The target was thioredoxin domain-containing protein 17 from Aphidomorpha.

Target sequence: MVHSHRTKNYDEFMALMKTLEESKQKTFVVFTGTPNESGESWCSDCVIADPVIKKQIEHNEEHLKDTNIVYAQVGTREEWKNNNDNPFKLDKKIRLQFLPTLLRWGTLHKLQVEECLKPDLLNMIFEDTEDDS

Starting minibinder sequence: QSFKELRKKARKMTAKELKELGRKYAGDPIDKFFNPKRKKLSKKEKDAVVFNLMLFERNGKKKLRLFLQ

Backbone model:
């Protein structure tokens, strides 16, 4: 079973990740822009990538058994664009540079922007899920 | 080659062998992967080298963005 989570800000994200790290289950994070009050996303690349990522998660369900997927909103356009004080950009373990970014938490493996649209790259990051395989 | 198979192989390699592997995949950009003074890499770092080599190959040989200090 894949377990999905959503966080709306940095403090919520860090609290969740602390809990997930304790479980020792595999965790992937998808960083995206925060929708406006009308629910509209300012991050067009994130909107395009969302269905592709979700489809590939379904396609990889066997590899992703007992895996957490965290959909982390990182800010409105104003909180992200030209804002070097965004906590996701400042955090040394994240050092977020681009949206969308999909990464495996606790590793150095990540896909950025157009890479998140490529099923073979998504399969690559999702398939390498086991330390014991 | 699958990432899983190459990762298993790479975990048994020395830093020198990984440099040679990098040259096979990416030509001569191996110094972009790690500080040449590094003598050892952890399993996590070796996995990252392999992941980024495969990403480079599958992404049209455009971005090689990992550098291990």
């Amino acid at each position: 079973m894949v377990h999905s989570h959503r966080t709306k800000n940095y403090d919520e994200f860090m609290a969740l990740m602390k809990t997930l790290e304790e479980s020792k289950q595999k965790t992937f994070v998808v960083f995206t822009g925060t929708p406006n009050e009308s629910g509209e996303s300012w991050c067009s690349d994130c909107v395009i990538a969302d269905p592709v990522i979700k489809k590939q998660i379904e396609h990889n369900e066997e590899h992703l058994k007992d895996t957490n997927i965290v959909y982390a909103q990182v800010g409105t356009r104003e909180e992200w664009k030209n804002n070097n004080d965004n906590p996701f950009k400042l955090d040394k373990k994240i050092r977020l540079q681009f949206l969308p970014t999909l990464l495996r938490w606790g590793t150095l493996h990540k896909l950025q922007v157009e890479e998140c649209l490529k099923p073979d790259l998504l399969n690559m990051i999702f398939e390498d899920t086991e330390d014991d395989s | 080659q699958s990432f899983k198979e190459l990762r298993k192989k790479a975990r048994k390699m020395t830093a020198k062998e990984l440099k040679e592997l990098g040259r096979k995949y990416a030509g001569d950009p191996i110094d972009k992967f790690f500080n040449p003074k590094r003598k050892k890499l952890s399993k996590k770092e070796k996995d990252a080298v392999v992941f980024n080599l495969m990403l480079f190959e599958r992404n049209g040989k455009k971005k090689l963005r990992l550098f291990l200090q």

All structures and binding effects described here were predicted by computation, not measured.

## Step 1: Glu45 and Met54

The binder received glutamine in place of Glu45 and phenylalanine in place of Met54, both in helix 4. Glu45 had no lasting target contact, while Met54 lay against target Met124.

The variant ranked about level with the starting design, which remained the incumbent. Gln45 stayed free and Phe54 met the same methionine, suggesting that a larger hydrophobic group fitted but added little.

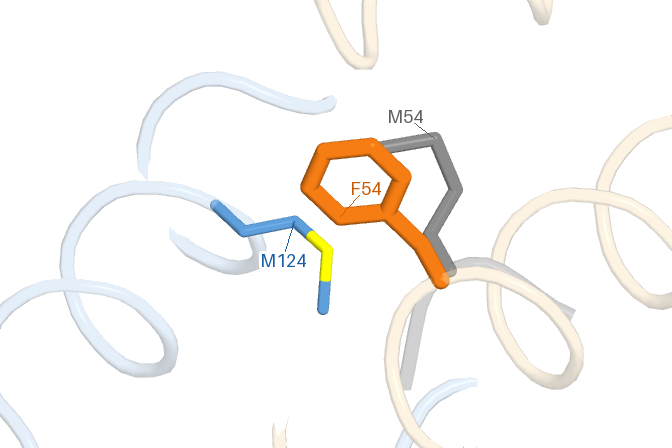
Phenylalanine in place of Met54 beside target Met124, with the old side chain gray, the new one orange and the target's residues blue. Throughout, dashed lines are the polar contacts of just the one model drawn; the description keeps to bonds found in a majority of the models.

## Step 2: Phe3, Phe51 and Leu55

This step put arginine in place of Phe3, methionine in place of Phe51 and tyrosine in place of Leu55. From helix 1, Phe3 had touched target Met124 and Asp128. On helix 4, Phe51 had covered target His109, Met124 and Ile125, and Leu55 had met target Glu115, Leu121 and Met124.

Predicted binding was far weaker, and no reliable arrangement of the complex emerged. The mutations probably disrupted the hydrophobic cluster around target Met124.

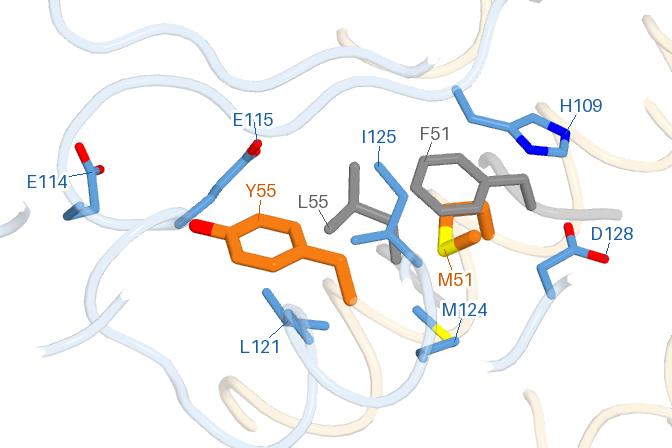
Tyrosine in place of Leu55 and methionine in place of Phe51, with target His109, Leu121 and Met124.

## Step 3: Phe51 and Asn59

Alanine went in place of Phe51, and histidine in place of Asn59, a loop residue hydrogen-bonded to target Lys118.

The variant ranked far lower and could not be placed with confidence. Alanine likely left a gap where the ring had covered target His109, Met124 and Ile125, though the histidine may have contributed.

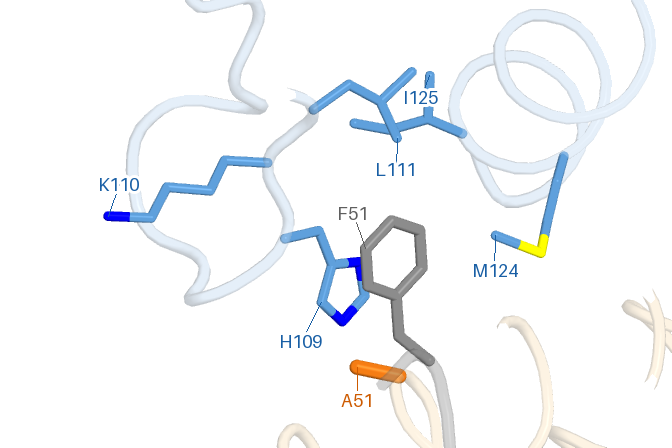
Alanine in place of Phe51, overlaid on the earlier pose beside target His109, Met124 and Ile125.

## Step 4: Lys4, Phe51 and Arg65

The mutations were leucine in place of Lys4, methionine in place of Phe51 and glutamate in place of Arg65. Unlike Phe51, Lys4 in helix 1 had no regular partner. Arg65, in a loop, had bonded to the backbone of target Lys110 and formed a salt bridge with target Glu115.

The predicted effect was strongly negative, leaving the binder's position uncertain. Flexible methionine may have been a poor substitute for a flat ring, but its effect was not isolated.

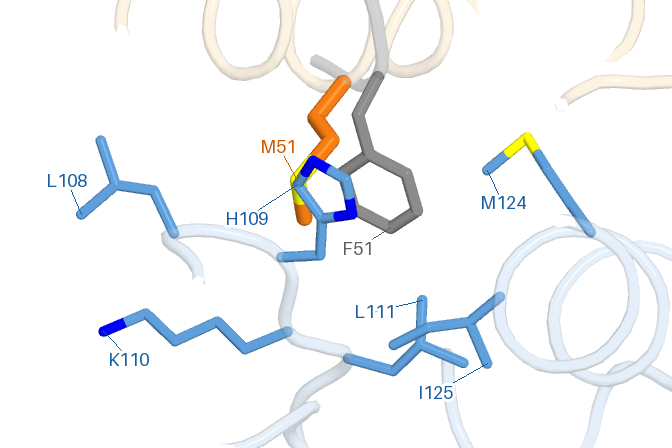
Methionine in place of Phe51, overlaid on the earlier pose beside target His109, Met124 and Ile125.

## Step 5: Arg7, Lys44 and Lys63

The binder took glutamate in place of Arg7, tyrosine in place of Lys44 and glutamate in place of Lys63. Arg7 in helix 1 had paired with target Asp128, Lys44 in helix 4 had hydrogen-bonded to the backbone of target Gly106, and loop residue Lys63 had been free.

The set was predicted to destabilize the complex severely, with no dependable geometry. Repulsion from target Asp128 and loss of the backbone bond were plausible causes.

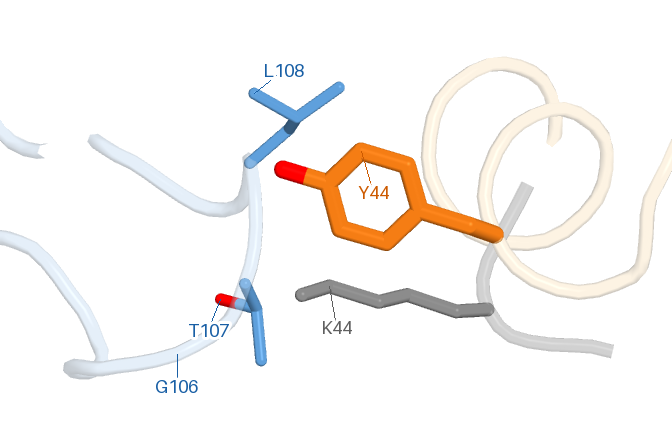
Tyrosine in place of Lys44, with target Gly106, Thr107 and Leu108.

## Step 6: Phe51, Leu55 and Arg65

Aspartate in place of Phe51 and isoleucine in place of Leu55 altered the cluster around target Met124. Lysine in place of Arg65 changed a partner of target Glu115.

The modelled interaction became much weaker, and the binder found no convincing position. The cost of burying aspartate's charge against a hydrophobic surface was a likely factor.

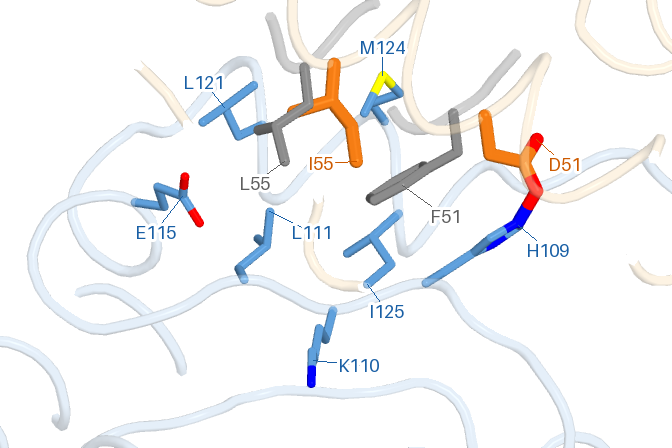
Isoleucine in place of Leu55 and aspartate in place of Phe51, with target Leu121, Met124 and Ile125.

## Step 7: Met54 and Leu55

Next came isoleucine in place of Met54 and valine in place of Leu55. Both old residues had touched target Met124, with Leu55 also reaching Glu115 and Leu121.

The variant ranked higher and became the incumbent. Ile54 retained target Met124, while Val55 met target Leu111, Glu115 and Leu121. Binder Asn59 switched its hydrogen bond from target Lys118 to Glu114, and binder Arg58 left Met124. The compact, branched pair may have let helix 4 settle more snugly.

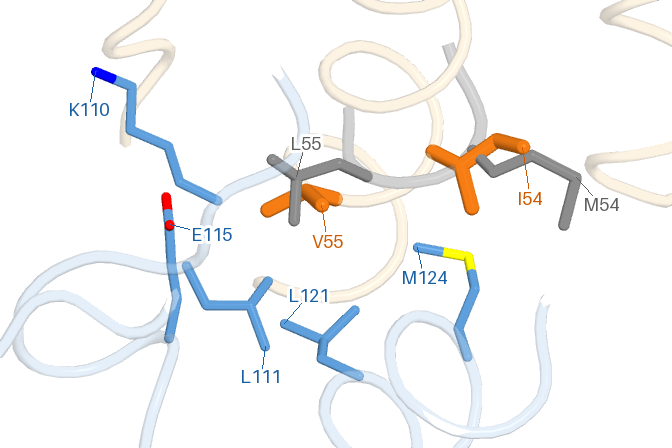
Valine in place of Leu55 and isoleucine in place of Met54, with target Leu111, Leu121 and Met124.

## Step 8: Phe3, Lys44 and Leu68

This step put histidine in place of Phe3, arginine in place of Lys44 and lysine in place of Leu68. Phe3 had rested on target His109, Met124 and Asp128, Lys44 had bonded to target Gly106, and loop residue Leu68 had grazed target Leu108.

Predicted binding was far weaker. Arg44 preserved the backbone bond, but His3 kept only Met124, Lys68 had no partner, and binder Arg65 lost its salt bridge. The smaller, more polar histidine probably covered the patch less well.

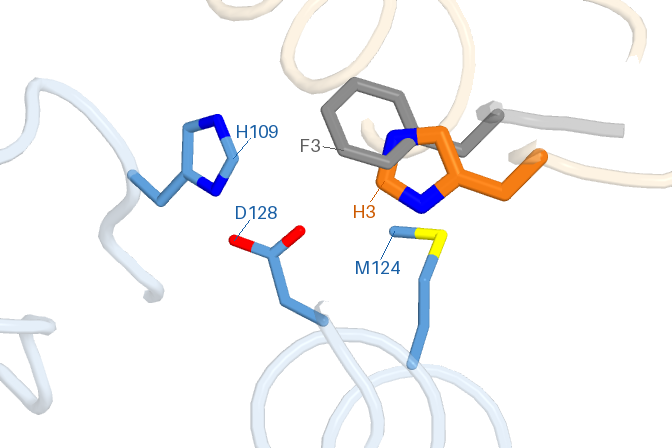
Histidine in place of Phe3, with target His109, Met124 and Asp128.

## Step 9: Phe3, Asp47 and Asn52

Methionine went in place of Phe3, beside target Met124, together with phenylalanine in place of Asp47 and aspartate in place of Asn52. These helix 4 residues had brushed target His109 and Leu108, respectively.

The predicted effect was negative. Phe47 reached target Asp132, but Met3 lost target His109, Asp52 made no lasting contact, and binder Arg65 stopped leaning on target Gln112. This again suggested a preference for phenylalanine at position 3.

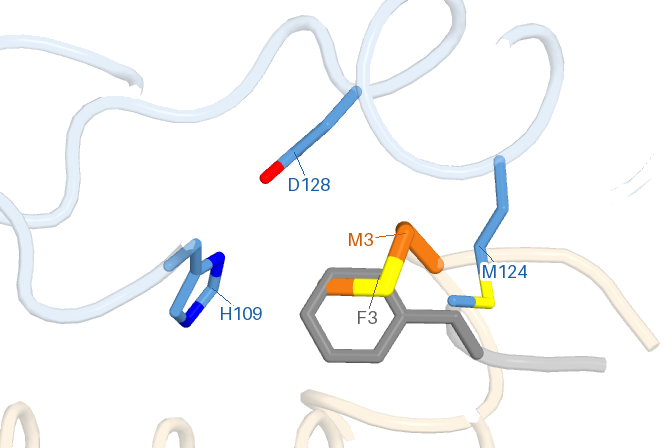
Methionine in place of Phe3 near target His109, Met124 and Asp128, with the old binder overlaid on the new pose.

## Step 10: Asn35 and Leu64

The binder received proline in place of Asn35 and valine in place of Leu64. Neither loop residue had consistently touched the target.

The pair was predicted to stabilize the complex and was carried forward. Both positions still lacked partners, although binder Lys44 now lay against target Leu108. The contacts offered little explanation; proline may have stiffened its loop.

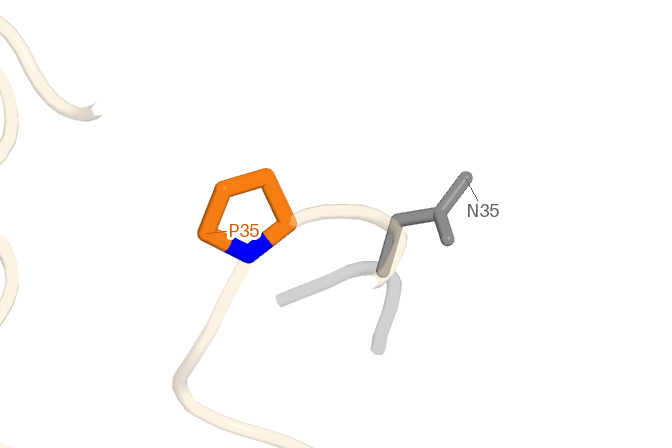
Proline in place of Asn35, with the old binder overlaid on the new pose and no target residue near enough to draw.

## Step 11: Lys4 and Arg58

The mutations were threonine in place of Lys4, which had skimmed target Glu127, Asp128 and Thr129, and glutamine in place of Arg58, which had rested on target Leu121 from helix 4.

The design ranked lower. Thr4 bonded to target Asp128 and touched Glu130, while Gln58 kept Leu121 and made a backbone hydrogen bond to target Lys118. However, binder Asn59 turned from target Glu114 to Lys118, and binder Lys44 left target Leu108. Those losses may have outweighed the new bonds.

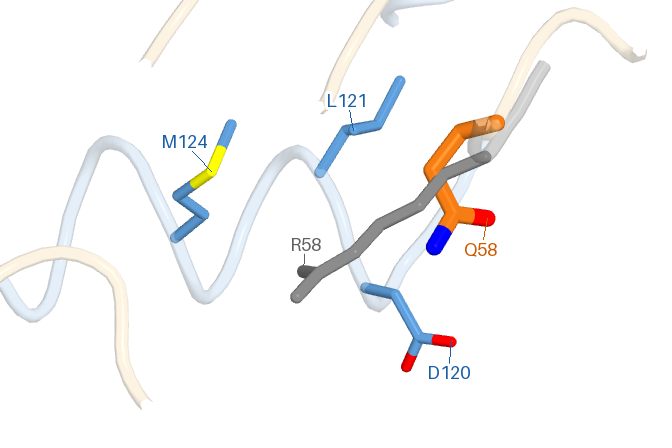
Glutamine in place of Arg58, with target Asp120, Leu121 and Met124.

## Step 12: Arg7, Pro29 and Lys43

Lysine went in place of Arg7, leucine in place of Pro29 in helix 3, and arginine in place of Lys43 in helix 4. Only Arg7 had engaged the target, through its salt bridge with Asp128.

The modelled interaction got stronger, making this the incumbent. Lys7 only grazed target Glu130, as Arg43 did target Asp132. Such faint contacts did not explain the gain, though both kept positive charge near the target's acidic tail.

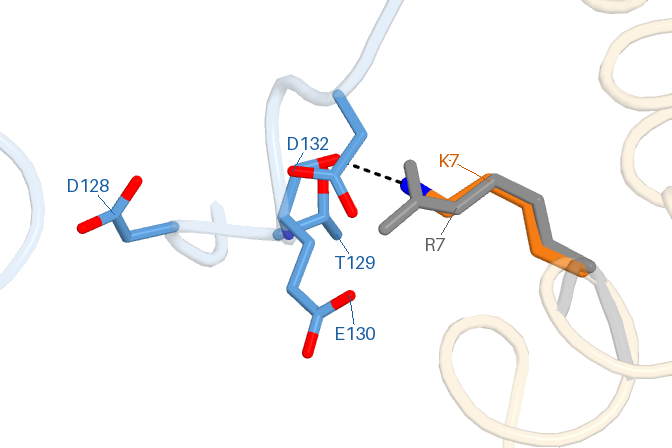
Lysine in place of Arg7, with target Asp128, Glu130 and Asp132.

## Step 13: Arg43 and Asn59

The binder took proline in place of Arg43, which had brushed target Asp132, and valine in place of Asn59, which had bonded to target Glu114 and touched Lys118.

Predicted binding was weaker. Pro43 had no partner, and Val59 lay against target Glu114 and Glu115. Binder Arg58 gained a salt bridge with target Asp120, while binder Arg65 lost its own. Valine's side chain cannot hydrogen-bond and proline can disturb a helix, so either might have been responsible.

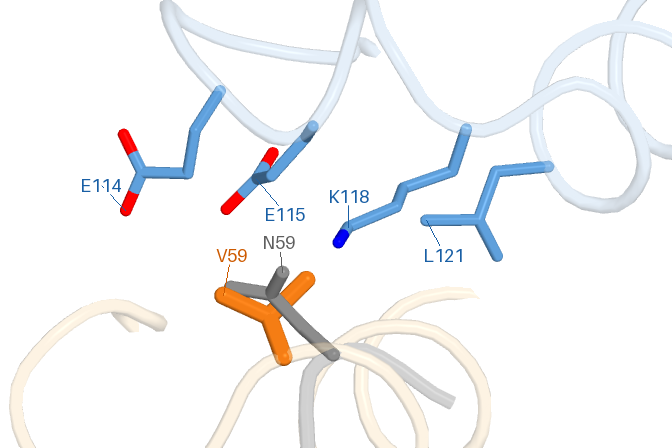
Valine in place of Asn59, with target Glu114, Glu115 and Lys118.

## Step 14: Phe51 and Arg58

This step put threonine in place of Phe51 and asparagine in place of Arg58. The ring had spanned target His109, Lys110, Leu111, Met124 and Ile125, and the arginine had touched target Leu121.

The variant ranked far lower, with no trustworthy placement. Both replacements were probably too short and polar to cover those surfaces.

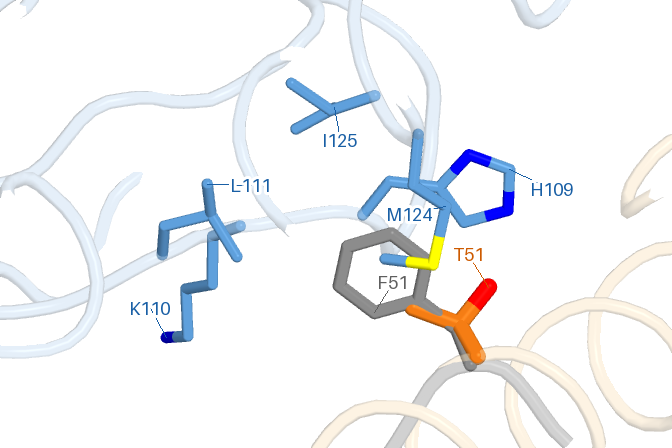
Threonine in place of Phe51, with target His109, Leu111, Met124 and Ile125.

## Step 15: Lys61 and Arg65

The loop after helix 4 received glycine in place of Lys61, which had no partner, and glutamate in place of Arg65, which had engaged target Lys110, Gln112 and Glu115.

The predicted effect was positive, and both mutations were kept. Glu65 formed a salt bridge with target Lys110, bonded to Gln112 and touched Phe98. Binder Lys63 took over target Glu115 and binder Val64 reached Phe98, although binder Lys44 left target Leu108. Glycine may have helped the loop rearrange its charge pairs. The same glutamate had appeared in step 4, suggesting that its companions drove that loss.

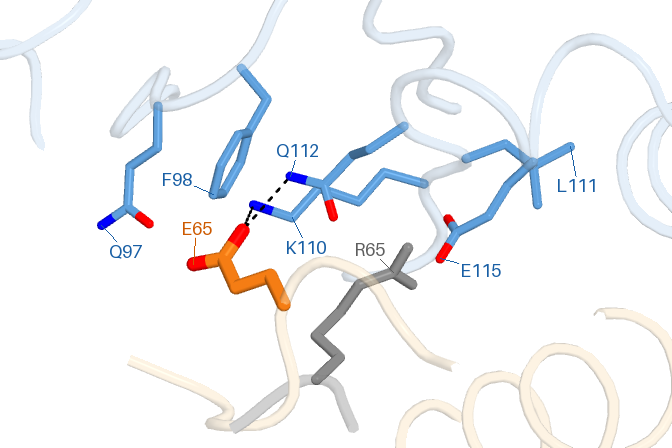
Glutamate in place of Arg65, with target Phe98, Lys110, Gln112 and Glu115.

## Step 16: Arg11 and Arg58

Tyrosine went in place of Arg11, a helix 1 residue without regular target contact, and leucine in place of Arg58, the neighbor of target Leu121.

The modelled interaction became far weaker. Tyr11 stayed free and Leu58 retained Leu121, while binder Asn59 switched from target Glu114 to Lys118, as in step 11. That shift hardly explained so large a drop; removing positive charge near an acidic target surface may also have mattered.

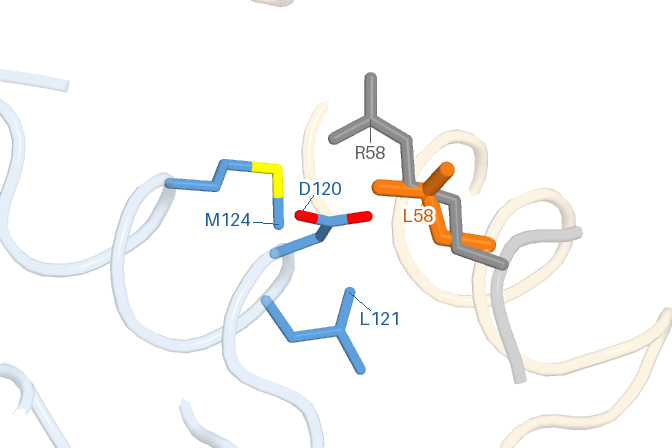
Leucine in place of Arg58, with target Asp120, Leu121 and Met124.

## The resulting design

The incumbent from step 15 was the best overall, ranking far higher than the start with a confidently predicted interface. It carried Lys7, Leu29, Pro35, Arg43, Ile54, Val55, Gly61, Val64 and Glu65.

Final sequence: QSFKELKKKARKMTAKELKELGRKYAGDLIDKFFPPKRKKLSRKEKDAVVFNLIVFERNGGKKVELFLQ

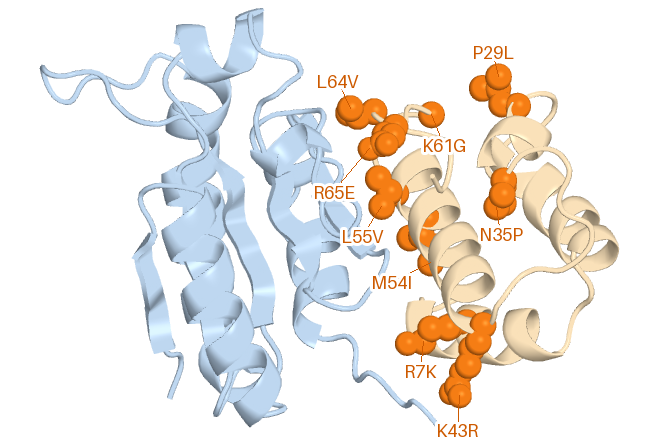
The final complex, with the target pale blue, the binder pale orange and the mutated side chains as orange spheres.

The predictions favored a hydrophobic center: binder Phe3 and Phe51 over target His109 and Met124, with compact, branched Ile54 and Val55 against target Met124 and Leu121, respectively. Every variant lacking either phenylalanine ranked lower, although each also carried other mutations.

Around that center, they favored positive side chains. In the final model, binder Lys7 paired with target Asp128, Arg43 bonded to the backbone of target Asp132 and Ser133, and Lys44 to that of target Gly106. They also favored keeping binder Arg58 beside target Leu121 and Asn59 bonded to target Glu114. Further along the loop, the preferred arrangement matched binder Lys63 with target Glu115, nonpolar Val64 with target Phe98, and Glu65 with target Lys110.

With the caution that no mutation was tested alone, the predictions argued against replacing the rings at binder positions 3 and 51, placing an acid at 7, removing the charge at 58, or combining proline at 43 with a nonpolar residue at 59.